The target was a type 1 fimbrial protein from an unclassified Acinetobacter.

Target sequence: MAQNIAFKGIHLSPISATDLDESDKTLLINKATGASVKHPVFIQISTPGGWNIVDLSAPWDTQARSIVYGTSNVARVGFRVSYFSKTGIVDAQDATARVNYTLHYN

Starting antibody Fv, numbered sequentially along each chain: VH: DVHLQESGPGLVKPSQSLSLTCYVTGYSPKINMAITWIRQFPGNKLEWMGYILIYGRILYNPSLKNRISITRDTSKNQFFLKLNSVTAEDTASYYCAAKIQPNGKIYSYWGQGTTLTVSS VL: QIVLTQSPAIMSASPGEKVTLTCSASSTEEDVDMYWYQQKPGSSPKLWIYSASNLASGVPARFSGSGSGTSYSLTISSLEAEDGASYFCHQETESSHTFGGGTKLEIK

All structures and binding changes here were predicted by computer, not measured.

## Trial 1: VH N32

VH N32->Y replaced a CDR-H1 residue that hydrogen-bonded to target N52. The modelled interface deteriorated, so the starting design remained the current lead. The variant could not be placed reliably, perhaps because tyrosine was too long to reproduce asparagine's bond.

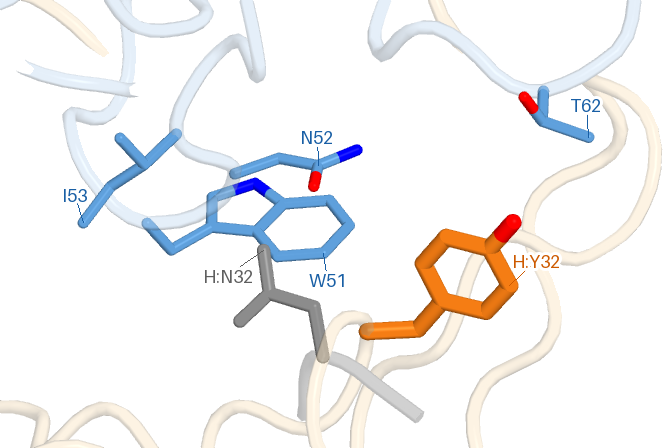
VH N32->Y overlaid on the earlier pose near target W51, N52 and I53, with the old side chain gray, the new one orange and target residues blue. Dashes in these pictures mark polar contacts in a single prediction; the description keeps to bonds found in a majority of the models.

## Trial 2: VH K99

In CDR-H3, VH K99->V shortened a side chain that lay against target W51. The modelled interface deteriorated, leaving the binding mode uncertain. Lysine's long hydrocarbon stem can cover an aromatic ring, and valine probably lacked the reach.

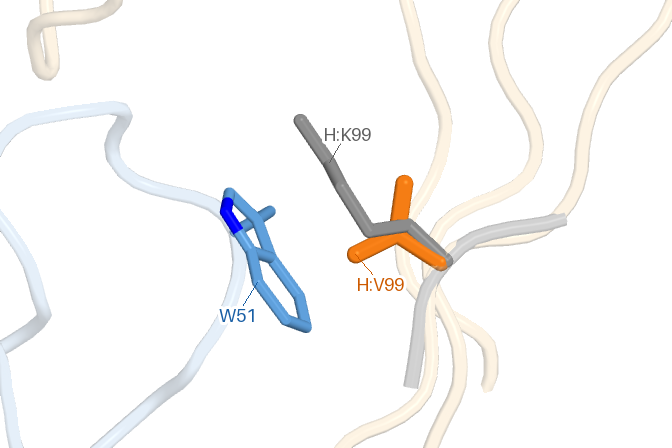
VH K99->V overlaid on the earlier pose beside target W51.

## Trial 3: VH N103 and VL D31

This trial combined VH N103->K + VL D31->F. VH N103 had grazed target D61 and R65, while VL D31 formed a salt bridge with target R76. The modelled interface improved, making this the current lead.

VH K103 hydrogen-bonded through its backbone to target R65, and VL F31 brushed target Y69 and R76. The salt bridge was apparently dispensable, but neither substitution could be credited alone.

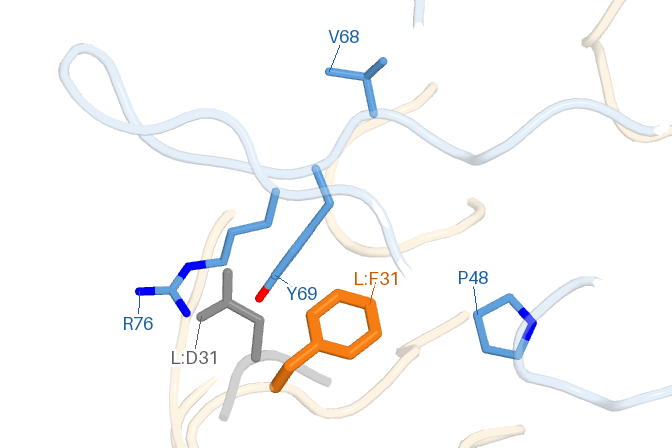
VL D31->F with target P48, Y69 and R76.

## Trial 4: VH L53

VH L53->V trimmed a CDR-H2 leucine resting on target W51 and I53. The modelled interface was essentially unchanged, and the current lead stayed. Valine touched only W51, while VH Y51 and R57 gained hydrogen bonds that may have offset the lost contact.

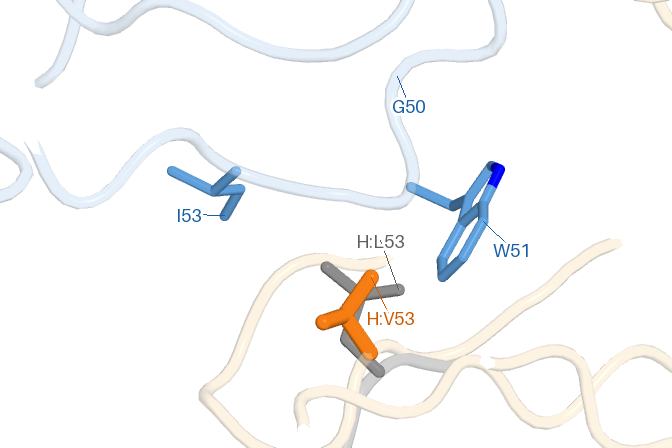
VH L53->V with target G50, W51 and I53.

## Trial 5: VH L53 and R57

VH L53->Q + VH R57->K changed that same leucine and an arginine that hydrogen-bonded to target Q44 and touched target I53. With this pair, the modelled interface deteriorated.

The glutamine kept leucine's contacts and bonded to the backbone of target G50. The lysine bonded to target S82 instead of Q44 and sat near the positive target R80. Charge repulsion or partial burial of the polar glutamine may have outweighed the new bonds.

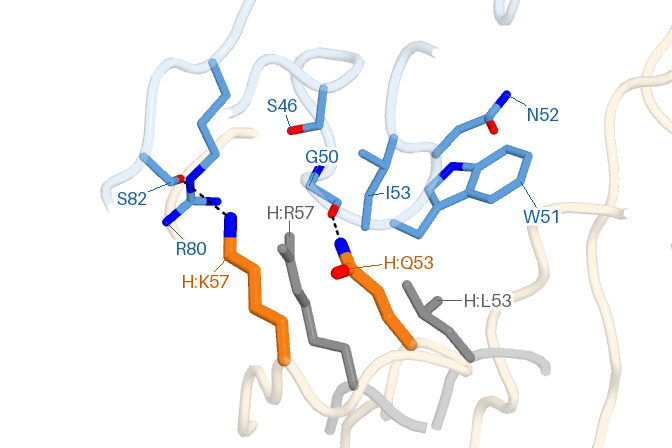
VH L53->Q + VH R57->K with target G50, W51, I53, R80 and S82.

## Trial 6: VL H97

VL H97->T removed a CDR-L3 histidine that hydrogen-bonded to the backbone of target G49. The modelled interface held about level, and the substitution was not kept. Threonine made no lasting target contact, which suggested that the bond was expendable or offset by gains such as VH R57 bonding to target S82.

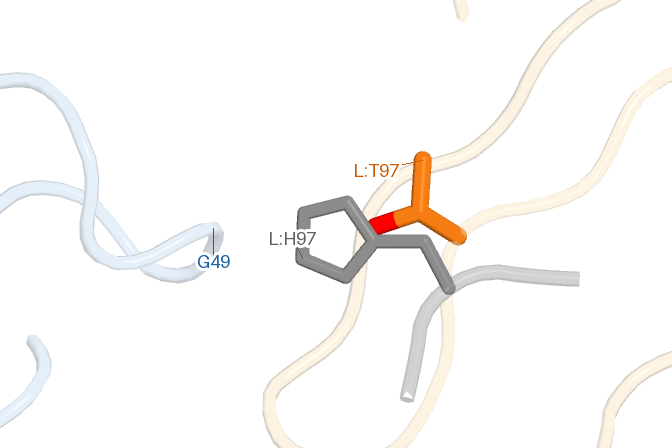
VL H97->T beside target G49.

## Trial 7: VH G104 and VL H97

VH G104->Y + VL H97->S altered a CDR-H3 glycine that skimmed target R65 and I67, along with the histidine bonded to target G49. The modelled interface deteriorated, and no dependable pose emerged. Since threonine had been tolerated at VL 97, the likelier cause was tyrosine crowding or stiffening CDR-H3, though it was not tested alone.

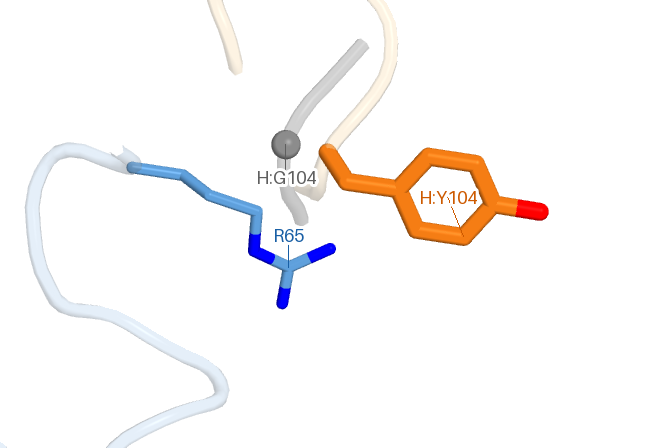
VH G104->Y overlaid on the earlier pose near target R65.

## Trial 8: VH Y51

VH Y51->D replaced a CDR-H2 tyrosine that bonded to the backbone of target G49 and G50 and leaned on target W51. The modelled interface deteriorated sharply, with no trustworthy placement. Aspartate probably could not span the distance, and it put a charge where a ring had been.

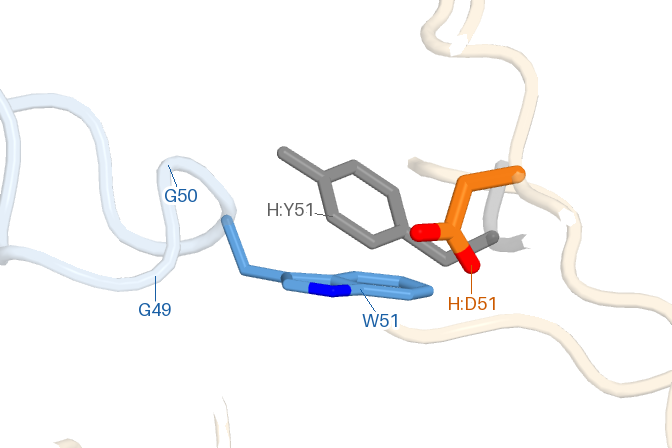
VH Y51->D with target G49, G50 and W51.

## Trial 9: VH Q101

VH Q101->N took one methylene from a CDR-H3 glutamine that hydrogen-bonded to target N52 and the backbone of target R65. The modelled interface improved greatly, and the variant became the current lead.

Asparagine gave up R65 but kept the N52 bond and nestled against target W51 and N52. VH N32 gained contact with target I53, VH Y55 met target F84, and VH G104 made a backbone-to-backbone bond with target T62, although VH L53 left target I53. The shorter amide seemed to let the surrounding loops sit closer.

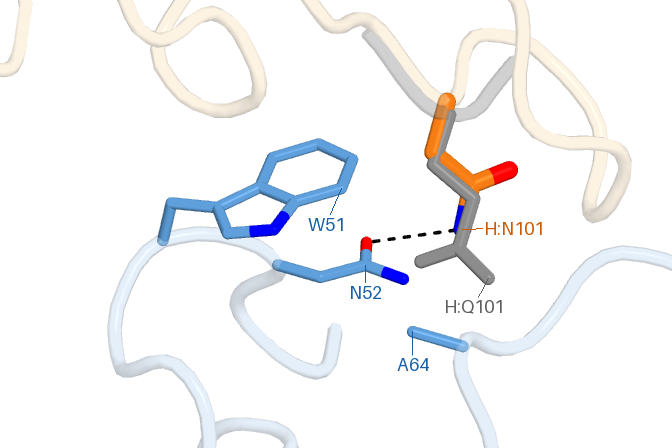
VH Q101->N with target W51, N52 and A64, the old binder overlaid on the new pose.

## Trial 10: VH N101

VH N101->G stripped away the side chain lying against target W51 and bonded to target N52. Here the modelled interface deteriorated. Glycine only grazed both residues, so asparagine's advantage probably came from filling the space and bonding, beyond simply being small.

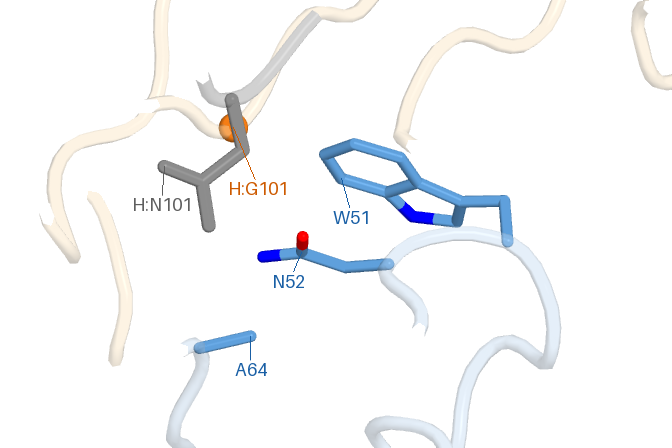
VH N101->G with target W51, N52 and A64.

## Trial 11: VH K99

VH K99->T revisited the lysine against target W51. A steep deterioration of the modelled interface followed, and the pose was unreliable. Hydrophobic valine and polar threonine had both fared poorly, pointing to a need for lysine's length or charge.

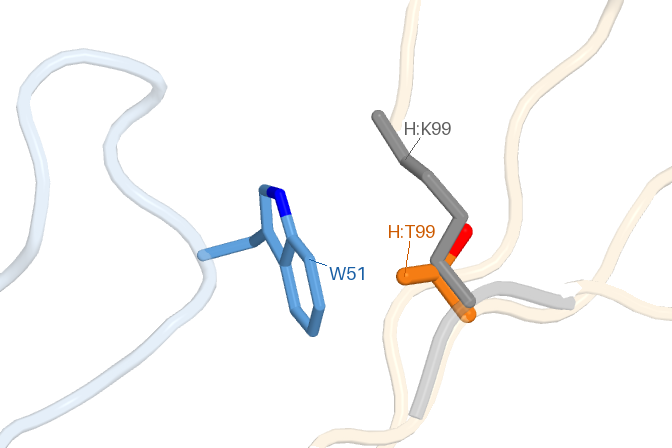
VH K99->T overlaid on the earlier pose beside target W51.

## Trial 12: VH Y55, K99 and N101

The substitutions were VH Y55->Q + VH K99->V + VH N101->M. Their original side chains had touched target I53 and F84, target W51, and target W51 and N52, respectively. The modelled interface deteriorated severely, with no clear binding mode. Valine had already hurt on its own, but losing the tyrosine ring and the asparagine amide may have added to the damage.

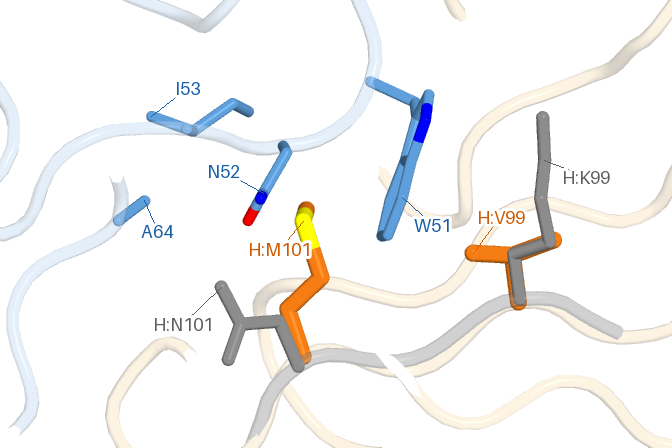
VH K99->V + VH N101->M overlaid on the earlier pose near target W51, N52 and I53.

## Trial 13: VL T93

VL T93->S removed a methyl group from a CDR-L3 residue in glancing contact with target P48 and G49. The modelled interface improved, giving a new current lead.

Serine's own contacts were just as faint and did not explain the gain. A subtle repositioning may have helped, since new hydrogen bonds linked VH R57 to the target Y83 backbone, the VL V32 backbone to target Y69, and VL D33 to target T47.

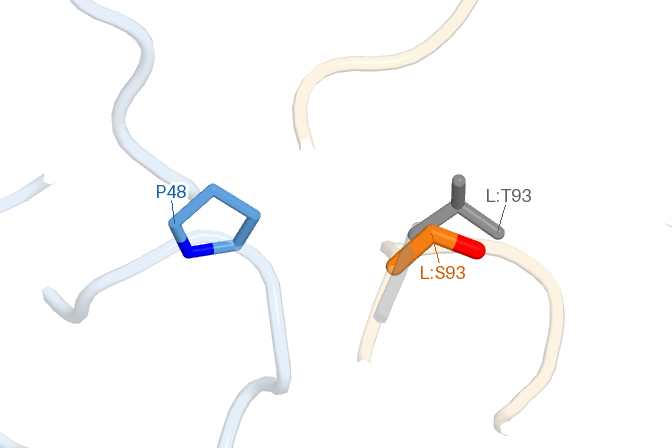
VL T93->S beside target P48.

## Trial 14: VH L53, VL V32 and VL A52

VH L53->I + VL V32->Y + VL A52->M came together. The leucine had touched target W51, the valine's backbone had bonded to target Y69, and the CDR-L2 alanine had rested on target I67. The modelled interface improved, and all three entered the current lead.

VH I53 stayed on W51, VL Y32 brushed target P48, I67 and Y69, and VL M52 brushed target I67 and V68. VH Y55 traded a bond to target Q44 for bonds to target D24 and T26, while VH Y51 settled against target G49. The benefit may have been indirect and could not be assigned to one substitution.

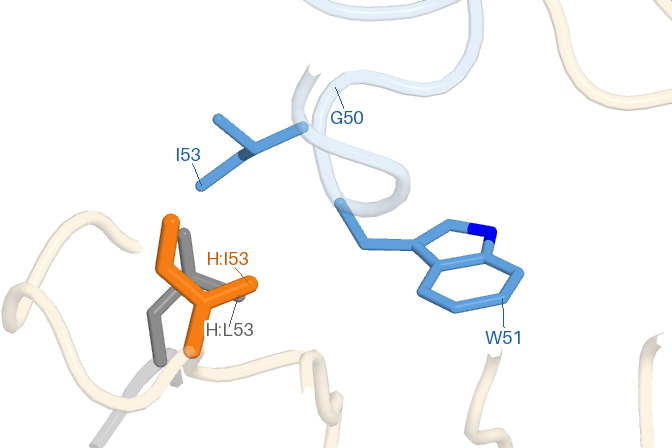
VH L53->I with target G50, W51 and I53.

## Trial 15: VH A34 and I53

VH A34->L + VH I53->L enlarged a CDR-H1 alanine and restored the CDR-H2 leucine, both at positions touching target W51. The modelled interface deteriorated. Both leucines still met W51, but VH Y51 lost its hold on target G49 and G50. Since earlier leads had accommodated VH L53, extra bulk at VH 34 was the more plausible cause.

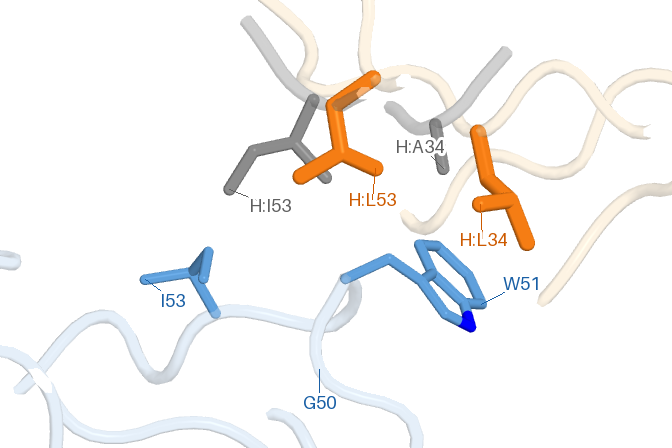
VH A34->L + VH I53->L with target G50, W51 and I53.

## Trial 16: VH A34, VH R57 and VL E92

In VH A34->V + VH R57->V + VL E92->V, valines replaced the alanine against target W51, the arginine engaging target Q44, S82 and Y83, and a CDR-L3 glutamate hydrogen-bonded to W51. The modelled interface deteriorated.

The pose shifted, with VH V34 on W51, VL V92 against target G49 and W51, and VH V57 out of steady contact. VH Y51 again lost G49. New bonds from VH K99 and N101 to the target backbone apparently could not repay the lost polar contacts.

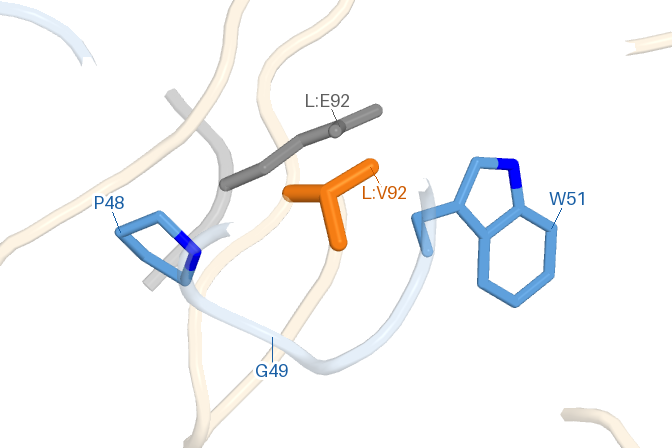
VL E92->V with target P48, G49 and W51.

## Trial 17: VH Y51, N101 and K103

VH Y51->S + VH N101->L + VH K103->H replaced residues that had engaged target G49 and G50, target W51 and N52, and target T62, respectively. The modelled interface deteriorated drastically, and the complex could not be predicted with confidence. Earlier single substitutions suggested that losing either the tyrosine or the asparagine would be costly, while the histidine's effect remained unknown.

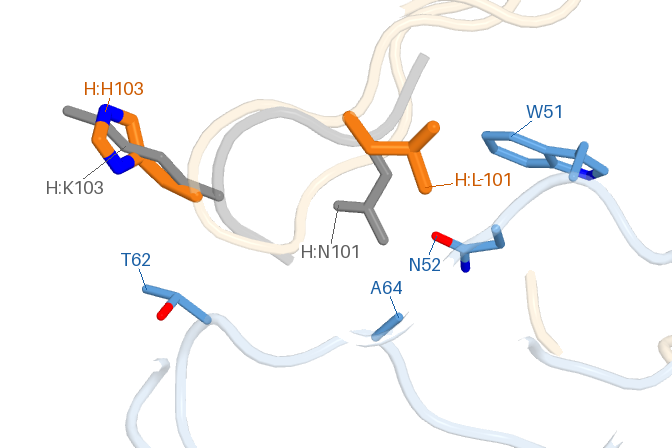
VH N101->L + VH K103->H overlaid on the earlier pose near target W51, N52 and T62.

## What the predictions favored

The best design came from trial 14 and carried VH L53->I + VH Q101->N + VH N103->K + VL D31->F + VL V32->Y + VL A52->M + VL T93->S. Its interface was confidently modelled and far better than the starting one.

Final sequence: VH: DVHLQESGPGLVKPSQSLSLTCYVTGYSPKINMAITWIRQFPGNKLEWMGYIIIYGRILYNPSLKNRISITRDTSKNQFFLKLNSVTAEDTASYYCAAKINPKGKIYSYWGQGTTLTVSS VL: QIVLTQSPAIMSASPGEKVTLTCSASSTEEFYDMYWYQQKPGSSPKLWIYSMSNLASGVPARFSGSGSGTSYSLTISSLEAEDGASYFCHQESESSHTFGGGTKLEIK

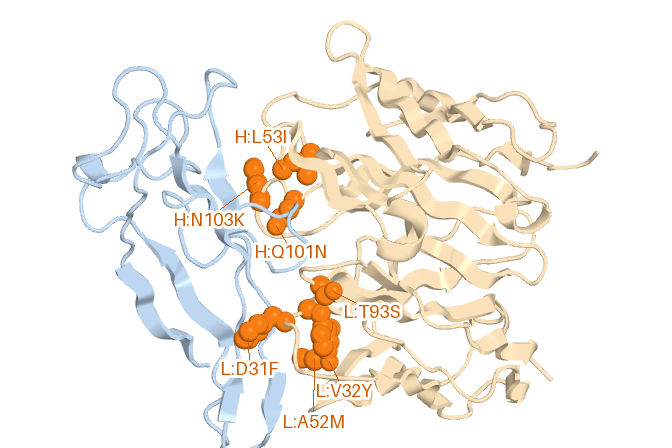
The final complex, with the target pale blue, the binder pale orange and side chains differing from the start as orange spheres.

The predicted interface centered on the target loop from P48 to I53, especially W51. The predictions favored surrounding that tryptophan with a long lysine at VH 99, an aliphatic residue at VH 53 and, less certainly, a small alanine at VH 34 and a hydrogen-bonding glutamate at VL 92. The clearest preferences were for tyrosine at VH 51, reaching the target G49 backbone, and asparagine at VH 101, bonding to target N52.

Around this core, VH Y55 and R57 supplied polar and packing contacts toward target D24, T26, Q44 and S82 to F84. VL F31 covered target P48, Y69 and R76 to G78, and VH G104 bonded to the target T62 backbone. These residues were never changed alone, so their individual value was less certain.

The predictions argued against short side chains at VH 51 or 99, anything tried other than asparagine at VH 101, and tyrosine at VH 32. Added bulk at VH 34 or 104 was also suspect. Around W51, side chains of the right length that preserved the hydrogen bonds were favored over simply adding hydrophobic surface.